# Mutating a nanobody against Ankyrin repeat domain-containing 45

The target is Ankyrin repeat domain-containing 45 from Cyprinidae, possibly just one domain of it.

Target sequence: MWGQLDTLKTLVELNADFQAINFRGEKAVDVARRYGKLDCAEYLAWAEAKQSLQAFIQDVRDVIADPEKVQGKLSKEDKTVCINTCSAKSDWIHNTKNATIQDFSEQKKHLEDVLAPILLKLNTQCEN

Starting nanobody, numbered sequentially along the chain: EVQLVESGGGLVQAGGSLRLSCVASGIGAHLLNMAWYRQPPGNERDWVATIRIGRTEYADSVKGRFTVSRDNAKNTLYLQMNSLEPEDTATYYCWDDMRYIWGQGTLVTVSS

Here is the predicted structure of the unmutated complex.
């Protein structure tokens, strides 16, 4: 019936990159809104919010696992906080079946607030 | 409420340089995952550069000429633009990927 939406859901479930930006600087959700595909736009906005939280978690995990990026700037305690907080958010994503866009945004904000003081240590010497 | 305000735009001759600033204000404003976009006159908004934890990425059209950076003490994102070309003429926007908010924009005009 609405095979477009079902196909889109399947691609998102397979972790297709729908945050990629076309030649106009548009994400897939922007294109869907421009062409009046509101059910696809709503689903893409939801998928984008989920993928944004997952990507932030993965970015943190990748950074703290790489000695070249850490360069001795994080204590053992700092790394433990990063690991444990990321694991808690991953568990929340897995266990929460009816999360809204706002729920994902709130989890991402909480992750940012907890980790930002630690993560900002990694960027300070790259500036003048 | 977090707000982003860009500045530093203006008129510059081809081959010149400009430094754009994006100042974030408001409680909880951390500039962890940020980006620069631009909207050429009469066109759609284009991605320019992204700064994430531990990495930066650039559109092919600006690699080697533009540099994104951040000053945590000033809560400010920068875009250093060198070797400017008329094709770089656009309104430049900063984007906060953590909060999904845009700045108001700053106009850059590159004359030949």
């Amino acid at each position: 019936m609405w095979g477009q939406l079902d196909t889109l859901k399947t691609l998102v479930e397979l972790n297709a990159d729908f945050q990629a930006i076309n030649f106009r600087g548009e994400k897939a959700v922007d294109v869907a809104r421009r062409y009046g595909k509101l059910d696809c736009a709503e689903y893409l906005a939801w998928a984008e919010a989920k993928q944004s939280l997952q990507a932030f978690i993965q970015d943190v995990r990748d950074v703290i696992a790489d000695p070249e990026k850490v360069q001795g700037k994080l204590s053992k305690e700092d790394k433990t906080v990063c690991i444990n907080t990321c694991s808690a958010k991953s568990d929340w994503i897995h266990n929460t079946k009816n999360a809204t866009i706002q729920d994902f945004s709130e989890q991402k904000k909480h992750l940012e607030d907890v980790l930002a003081p630690i993560l900002l240590k990694l960027n300070t010497q790259c500036e003048n | 409420e977090v707000q982003l305000v860009e500045s530093g735009g203006g008129l510059v001759q081809a081959g010149g340089s400009l430094r754009l600033s994006c100042v974030a204000s408001g409680i909880g404003a951390h500039l962890l995952n940020m980006a620069w976009y631009r909207q050429p006159p009469g066109n759609e908004r284009d991605w320019v550069a992204t700064i994430r934890i531990g990495r930066t990425e650039y559109a092919d059209s600006v690699k080697g000429r533009f540099t994104v950076s951040r000053d945590n003490a000033k809560n400010t994102l920068y875009l250093q633009m060198n070797s400017l070309e008329p094709e770089d003429t656009a309104t430049y926007y900063c984007w906060d990927d953590m909060r999904y908010i845009w700045g108001q924009g700053t106009l850059v005009t590159v004359s030949s």

All structures and binding changes here are computed predictions, not measurements.

## Trial 1: G54S

What is the predicted binding outcome of G54S?

Result: No meaningful shift.

Gly54, in the nanobody's CDR2 loop, only grazes the target's Lys69 and Asn123. Serine rests against target Asp59 and hydrogen-bonds to it, and also makes a backbone hydrogen bond to Lys69. These bonds may merely replace bonds to water. The starting design remains the parent sequence.

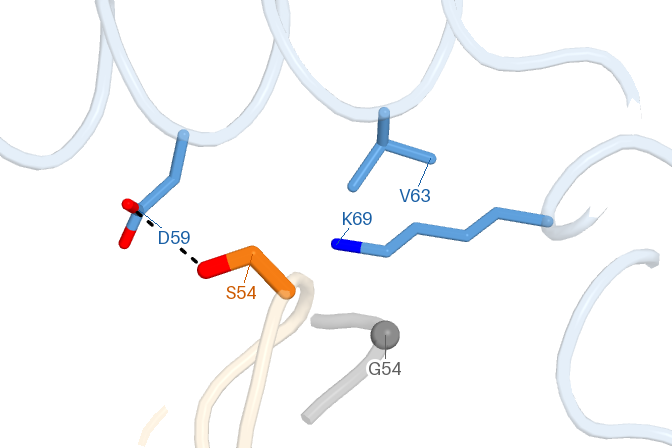
G54S near target Asp59, Val63 and Lys69, with the old side chain gray, the new one orange and target residues blue. These views use one predicted model apiece and draw its polar contacts as dashes; only those that persist from model to model count as bonds in the text.

## Trial 2: D97N

Is the D97N variant predicted to gain or lose affinity relative to the parent sequence?

Result: Neither gain nor loss.

Asp97 in CDR3 makes a backbone hydrogen bond to target Lys108. Asparagine removes the negative charge but keeps that bond. The mutation is set aside.

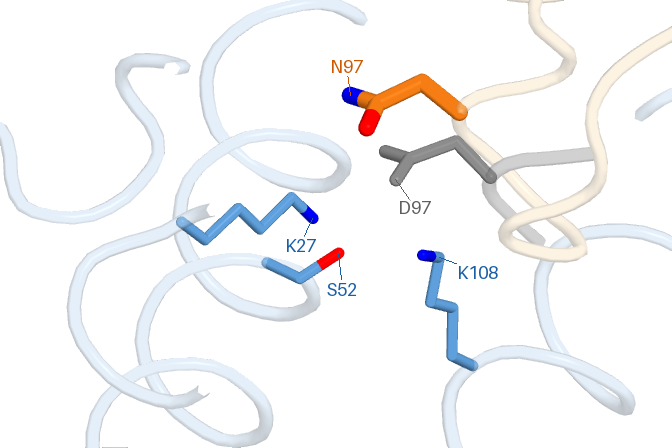
D97N with target Lys27, Ser52 and Lys108.

## Trial 3: M98F

What is the expected effect of M98F on binding?

Result: Essentially none.

Met98 in CDR3 lies against target Phe56, Lys108 and Glu112. Phenylalanine covers the same residues and adds a backbone hydrogen bond to Lys108, while binder Gly54 gains one to target Asn123. Either hydrophobic side chain seems adequate, and the parent sequence stays.

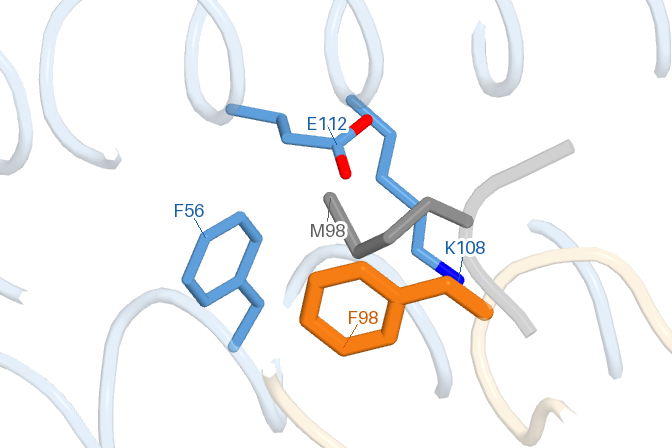
M98F with target Phe56, Lys108 and Glu112.

## Trial 4: G54P, D97E and Y100E

How does predicted binding respond to G54P, D97E and Y100E together?

Result: No meaningful shift.

Pro54 leans on target Lys69. Neither new CDR3 glutamate finds a steady partner, so position 97's bond to target Lys108 and Tyr100's hydrogen bond to target Ser52 disappear.

The nanobody shifts: its Leu32 reaches target Leu119, its Asn33 hydrogen-bonds to Glu112, and its Arg99 forms a salt bridge with Asp113, while its Arg52 loses one with Asp59. Gains and losses may cancel. None of the mutations is kept.

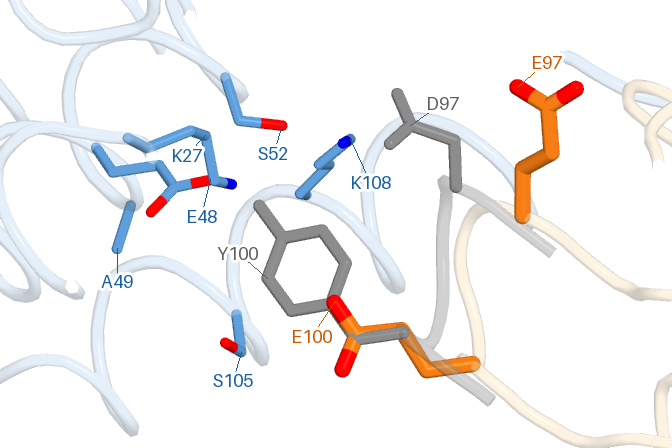
Y100E and D97E with target Glu48, Ser52 and Lys108.

## Trial 5: L32N, I53M and Y100E

Does the variant with L32N, I53M and Y100E gain or lose predicted affinity?

Result: It loses predicted affinity.

In the parent sequence, Leu32 in CDR1 contacts target Phe56, Glu112, Ala116 and Leu120, and Ile53 in CDR2 contacts Phe56, Val63 and Leu119. The variant cannot be placed reliably on the target. Polar asparagine on this largely hydrophobic patch is a plausible cause, especially as Y100E was tolerated in trial 4, but no mutation is isolated. All are discarded.

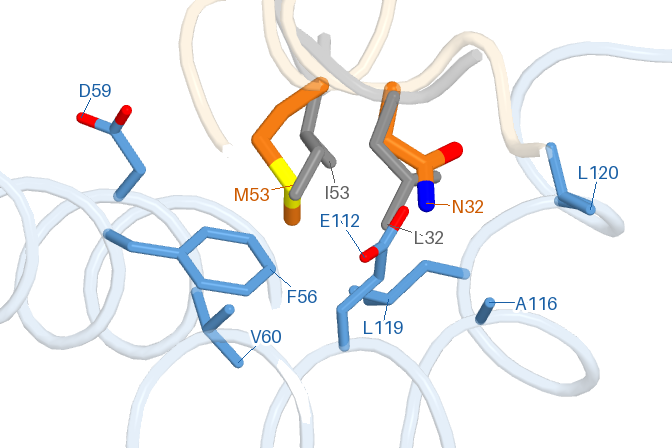
L32N and I53M laid onto the earlier design's pose, with target Phe56, Ala116, Leu119 and Leu120.

## Trial 6: R99K

What should R99K do to binding?

Result: It is expected to have no real effect.

Arg99 in CDR3 forms a salt bridge with target Glu112, and lysine preserves it. Either positive side chain appears to serve. Arginine stays.

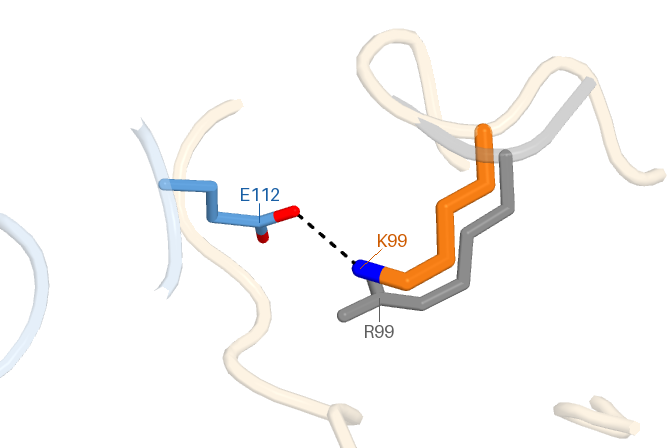
R99K with target Glu112.

## Trial 7: Y100H

What binding outcome is predicted for Y100H?

Result: No meaningful shift.

Binder Tyr100 hydrogen-bonds to target Ser52, whereas the smaller histidine settles against Glu48. The even trade suggests that tyrosine's bond is dispensable. The parent sequence is unchanged.

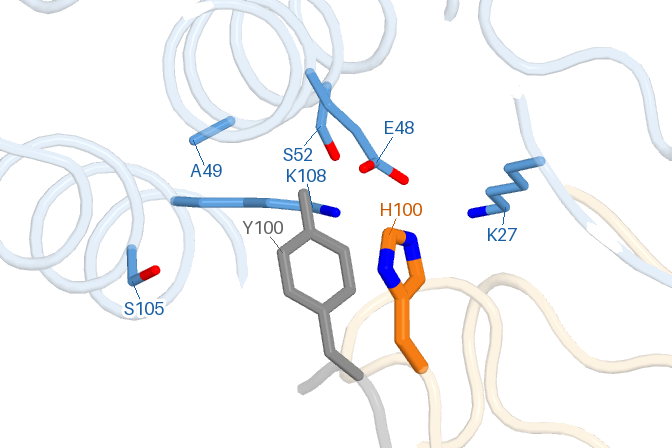
Y100H with target Glu48, Ala49 and Ser52.

## Trial 8: L32F, I53L and M98F

With L32F, I53L and M98F, does predicted affinity rise or fall?

Result: It rises.

Phe32 keeps leucine's contacts with target Phe56, Glu112, Ala116 and Leu120, and extends to Leu119. Leu53 stays on Phe56 and Leu119 but trades Val63 for Asp59 and Val60. Phe98 covers the same residues as methionine did.

All three surround target Phe56, so fuller hydrophobic packing is a likely explanation. M98F alone changed little, which points to the other mutations or to the combination. This variant becomes the parent sequence.

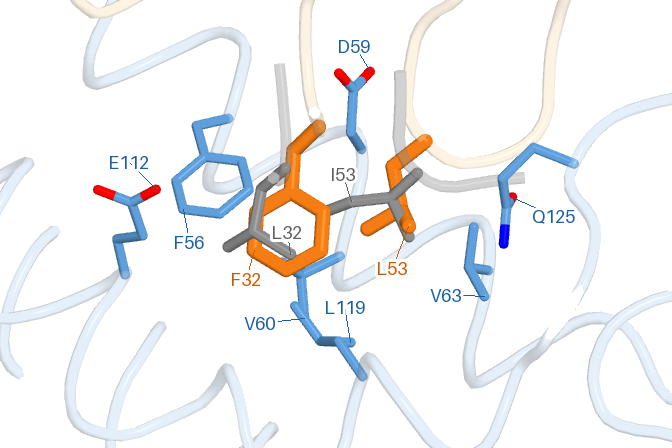
L32F and I53L with target Phe56, Asp59, Val60 and Leu119.

## Trial 9: F32I, N33L and G54D

What effect on binding is expected from F32I, N33L and G54D?

Result: They are expected to diminish it greatly.

In the parent sequence, Phe32 spans the hydrophobic patch, its CDR1 neighbour Asn33 skims target Asp59, and Gly54 makes a backbone hydrogen bond to Lys69. No dependable pose emerges for the variant. Isoleucine may cover the patch poorly, and leucine or aspartate may be unwelcome near acidic Asp59, but these effects cannot be separated. The set is dropped.

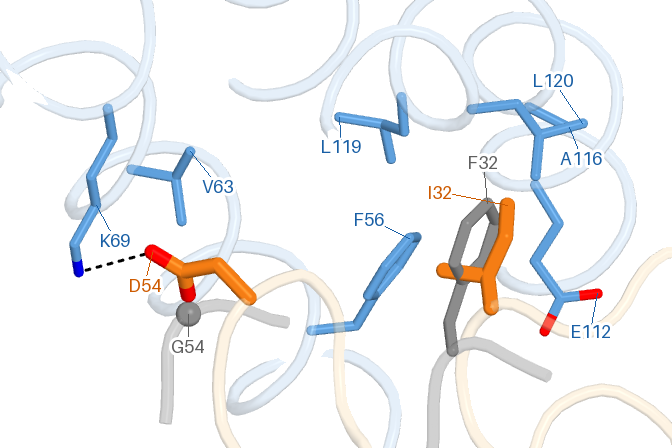
F32I and G54D with target Phe56, Lys69, Leu119 and Leu120.

## Trial 10: G54S

What is the predicted outcome of G54S in the current parent sequence?

Result: No meaningful shift.

Serine keeps glycine's backbone hydrogen bond to target Lys69 and again touches and hydrogen-bonds to Asp59. As in trial 1, an extra polar contact brings no predicted benefit, and glycine stays.

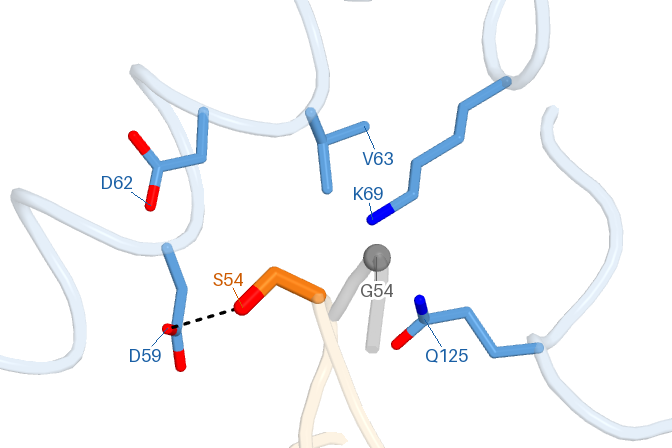
G54S with target Asp59, Val63 and Lys69.

## Trial 11: G28Y

Is the G28Y variant predicted to gain or lose affinity?

Result: It loses predicted affinity.

Gly28 in CDR1 hardly reaches target Glu112, and the bulky tyrosine only brushes Lys109, Glu112 and Asp113. Elsewhere, binder Asp97 exchanges a salt bridge with target Lys27 for hydrogen bonds to Ser52 and Lys108, and binder Glu44 leaves target Arg24. The loop may need glycine's flexibility, though the contacts do not settle this. The mutation is rejected.

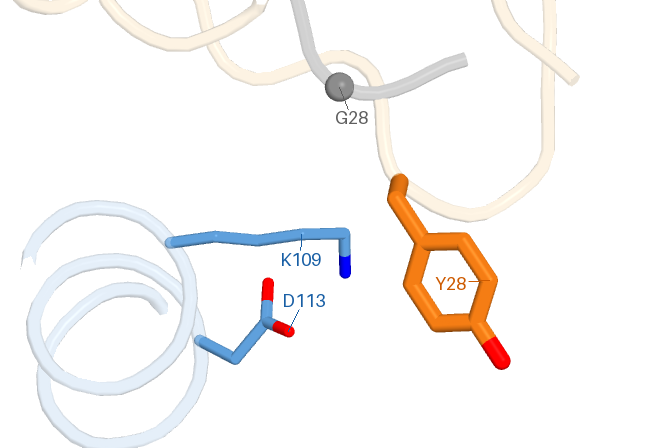
G28Y with target Lys109 and Asp113.

## Trial 12: L53I, R55K and D97S

How are L53I, R55K and D97S expected to affect binding?

Result: Hardly at all.

Ile53 returns to target Val63, leaving Asp59 and Val60 but holding Phe56 and Leu119. In CDR2, Arg55 has no steady partner in the parent sequence, and lysine merely grazes Asp59. Ser97 gives up the salt bridge with target Lys27 and just skims Lys108.

Either branched hydrophobic residue seems workable at 53, although opposing effects could be hidden. The parent sequence stays.

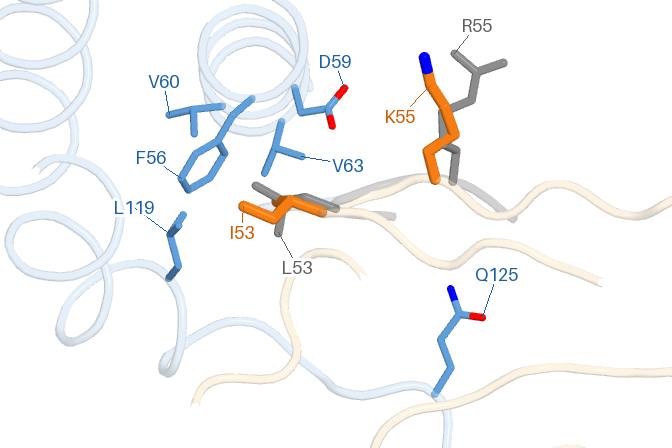
L53I and R55K with target Phe56, Asp59, Val63 and Leu119.

## Trial 13: G54N

What does G54N do to predicted binding?

Result: No meaningful shift.

Asparagine lies against target Val63 in place of glycine's backbone bond to Lys69, and binder Glu44 loses touch with target Arg24. Position 54 again accepts a change without benefit, so glycine remains.

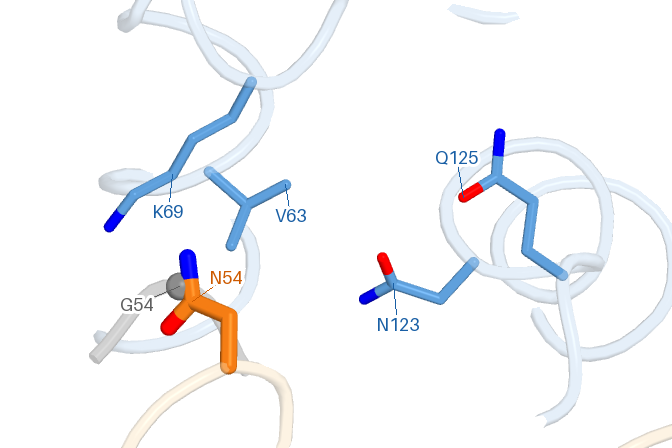
G54N with target Val63, Lys69 and Asn123.

## Trial 14: D97N

Does D97N gain or lose predicted affinity in the current parent sequence?

Result: It gains predicted affinity.

Binder Asp97 forms a salt bridge with target Lys27, while neutral asparagine only lightly touches Ser52. Elsewhere, framework Arg70 gains a hydrogen bond to target Thr124. The local contacts do not explain the gain.

The same mutation made no difference in trial 2, so its value apparently depends on the surrounding sequence. D97N joins the parent sequence.

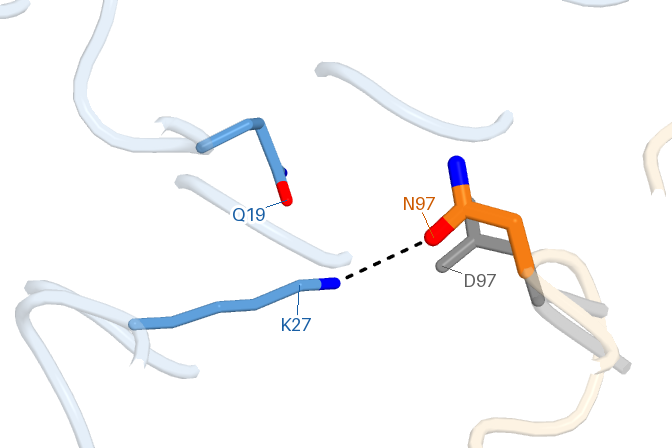
D97N with target Gln19 and Lys27.

## Trial 15: N33Y

What is the expected effect of N33Y on binding?

Result: It is expected to diminish binding sharply.

Binder Asn33 has no steady target contact. Tyrosine presses against target Phe56 and Asp59 and hydrogen-bonds to Asp59, while binder Gly54 loses its backbone bond to Lys69. The large ring may crowd an already occupied area and disturb CDR2, outweighing its new contacts. Asparagine stays.

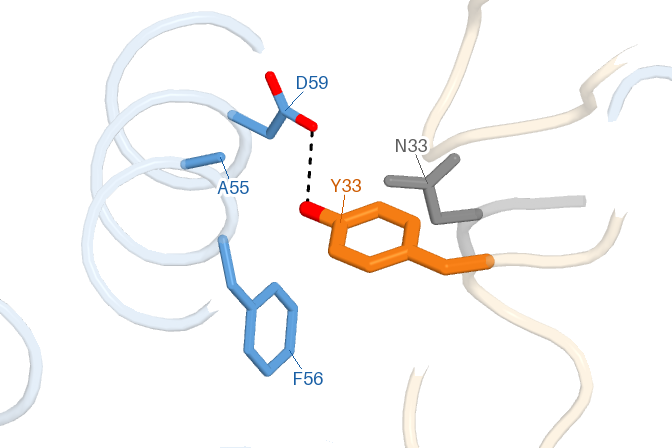
N33Y with target Ala55, Phe56 and Asp59.

## Trial 16: Y100L

What is the predicted binding outcome of Y100L?

Result: An improvement.

In this parent sequence, Tyr100 makes only glancing contact with target Glu48, Ser52 and Lys108. Leucine nestles against Glu48 and Ala49, where a compact nonpolar side chain may fit the helix better.

The pose also shifts, which may contribute. Binder His30 gains a hydrogen bond to target Glu112 and contact with Leu120, and Asn97 gains a backbone bond to Ser52. Meanwhile binder Phe32 leaves Leu120, Leu53 leaves Leu119, and Asn72 loses a bond to the backbone of target Leu122. Y100L is carried forward.

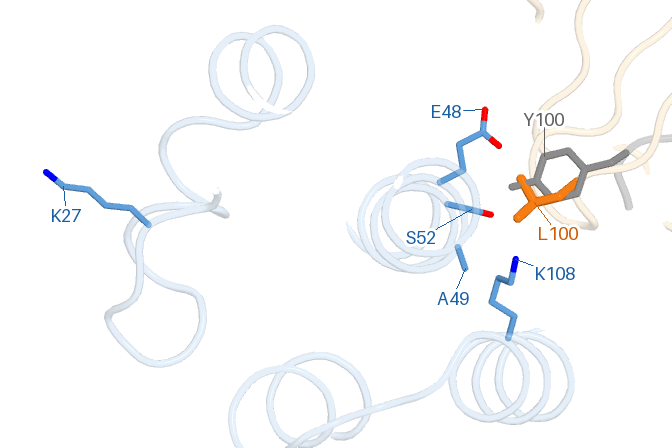
Y100L with target Glu48, Ala49 and Ser52.

## Trial 17: F98Y

Relative to the parent sequence, is F98Y predicted to gain or lose affinity?

Result: It loses a great deal of predicted affinity.

Binder Phe98 sits against target Phe56, Lys108 and Glu112, with backbone hydrogen bonds to Ser52 and Lys108. Tyrosine adds only a hydroxyl, yet the variant has no reliable placement. Since methionine and phenylalanine both fit, the site probably lacks room or a partner for that polar tip. Phenylalanine stays.

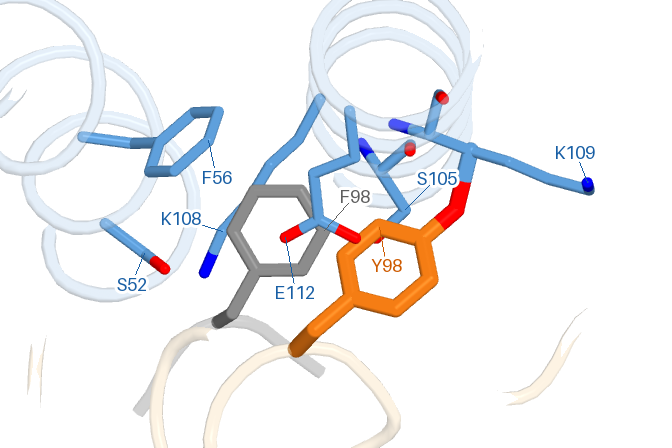
F98Y with target Ser52, Phe56, Lys108 and Glu112.

## Trial 18: I51L

What should I51L do to binding?

Result: It is expected to have no real effect.

Neither isoleucine nor leucine at this CDR2 position steadily contacts the target, so the conservative swap probably leaves the interface alone. It is not kept.

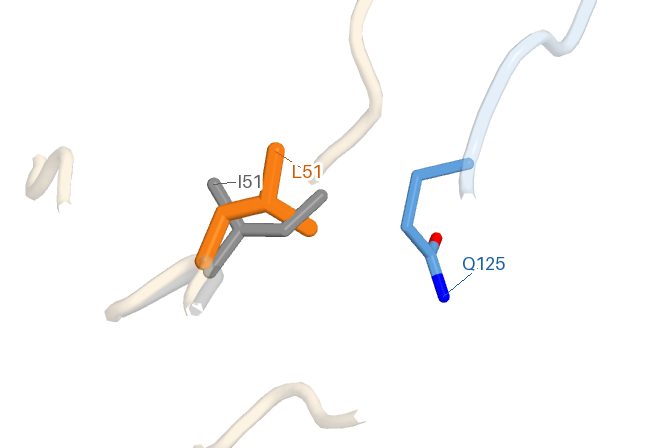
I51L, with the old binder laid onto the new pose and target Gln125 drawn.

## Trial 19: A29I, G54Q and F98D

What binding outcome is predicted for A29I, G54Q and F98D together?

Result: A large reduction.

In the parent sequence, Ala29 in CDR1 has no steady partner, Gly54 bonds to target Lys69, and Phe98 lies between target Phe56, Lys108 and Glu112. The variant cannot be positioned with confidence. Aspartate at 98 is the likeliest cause, removing the ring and bringing negative charge near Glu112, but the other mutations may contribute. All are discarded.

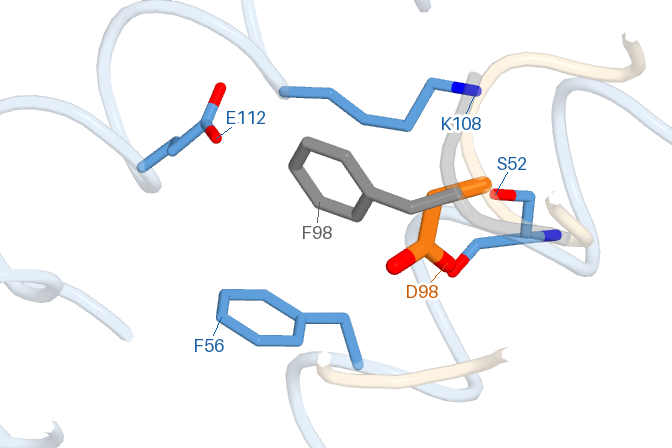
F98D laid onto the earlier design's pose, with target Ser52, Phe56, Lys108 and Glu112.

## The final design

The best design overall comes from trial 16 and carries L32F, I53L, D97N, M98F and Y100L. It is predicted to bind far better than the starting nanobody, and its interface is modelled with moderate confidence.

Final sequence: EVQLVESGGGLVQAGGSLRLSCVASGIGAHLFNMAWYRQPPGNERDWVATIRLGRTEYADSVKGRFTVSRDNAKNTLYLQMNSLEPEDTATYYCWDNFRLIWGQGTLVTVSS

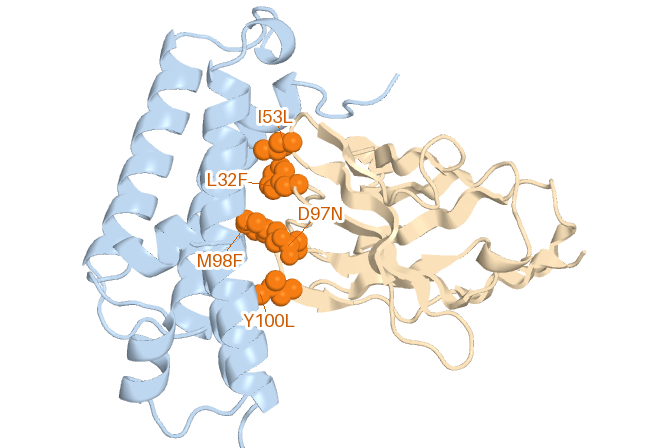
The whole final complex, with the target pale blue, the binder pale orange and side chains that differ from the start as orange spheres.

## What this target wants from a binder

The predictions favor hydrophobic side chains gathered around Phe56 on the target's helical surface. Binder Phe32 covers it along with Glu112, Ala116 and Leu119. Leu53 meets it beside Asp59 and Val60, and isoleucine also seems acceptable there. Phe98 meets it beside Lys108 and Glu112. At the edge, the compact, nonpolar Leu100 is favored against target Glu48 and Ala49.

Around this core, positive side chains pair with the target's acids: binder Arg52 with Asp59, and arginine or lysine at 99 with Glu112. Binder His30 hydrogen-bonds to Glu112 and, like framework Asn72, touches Leu120. Neutral asparagine is favored over aspartate at 97 once the core mutations are present. Glycine suffices at 54, where serine and asparagine add nothing.

The predictions disfavor tyrosine at binder positions 28, 33 and 98, each tested alone. Asparagine or isoleucine at 32 and aspartate at 98 are also suspect, though they appear only in combinations. Overall, they favor a snug nonpolar fit around target Phe56, while added bulk or extra hydrogen bonds are no guarantee of stronger predicted binding.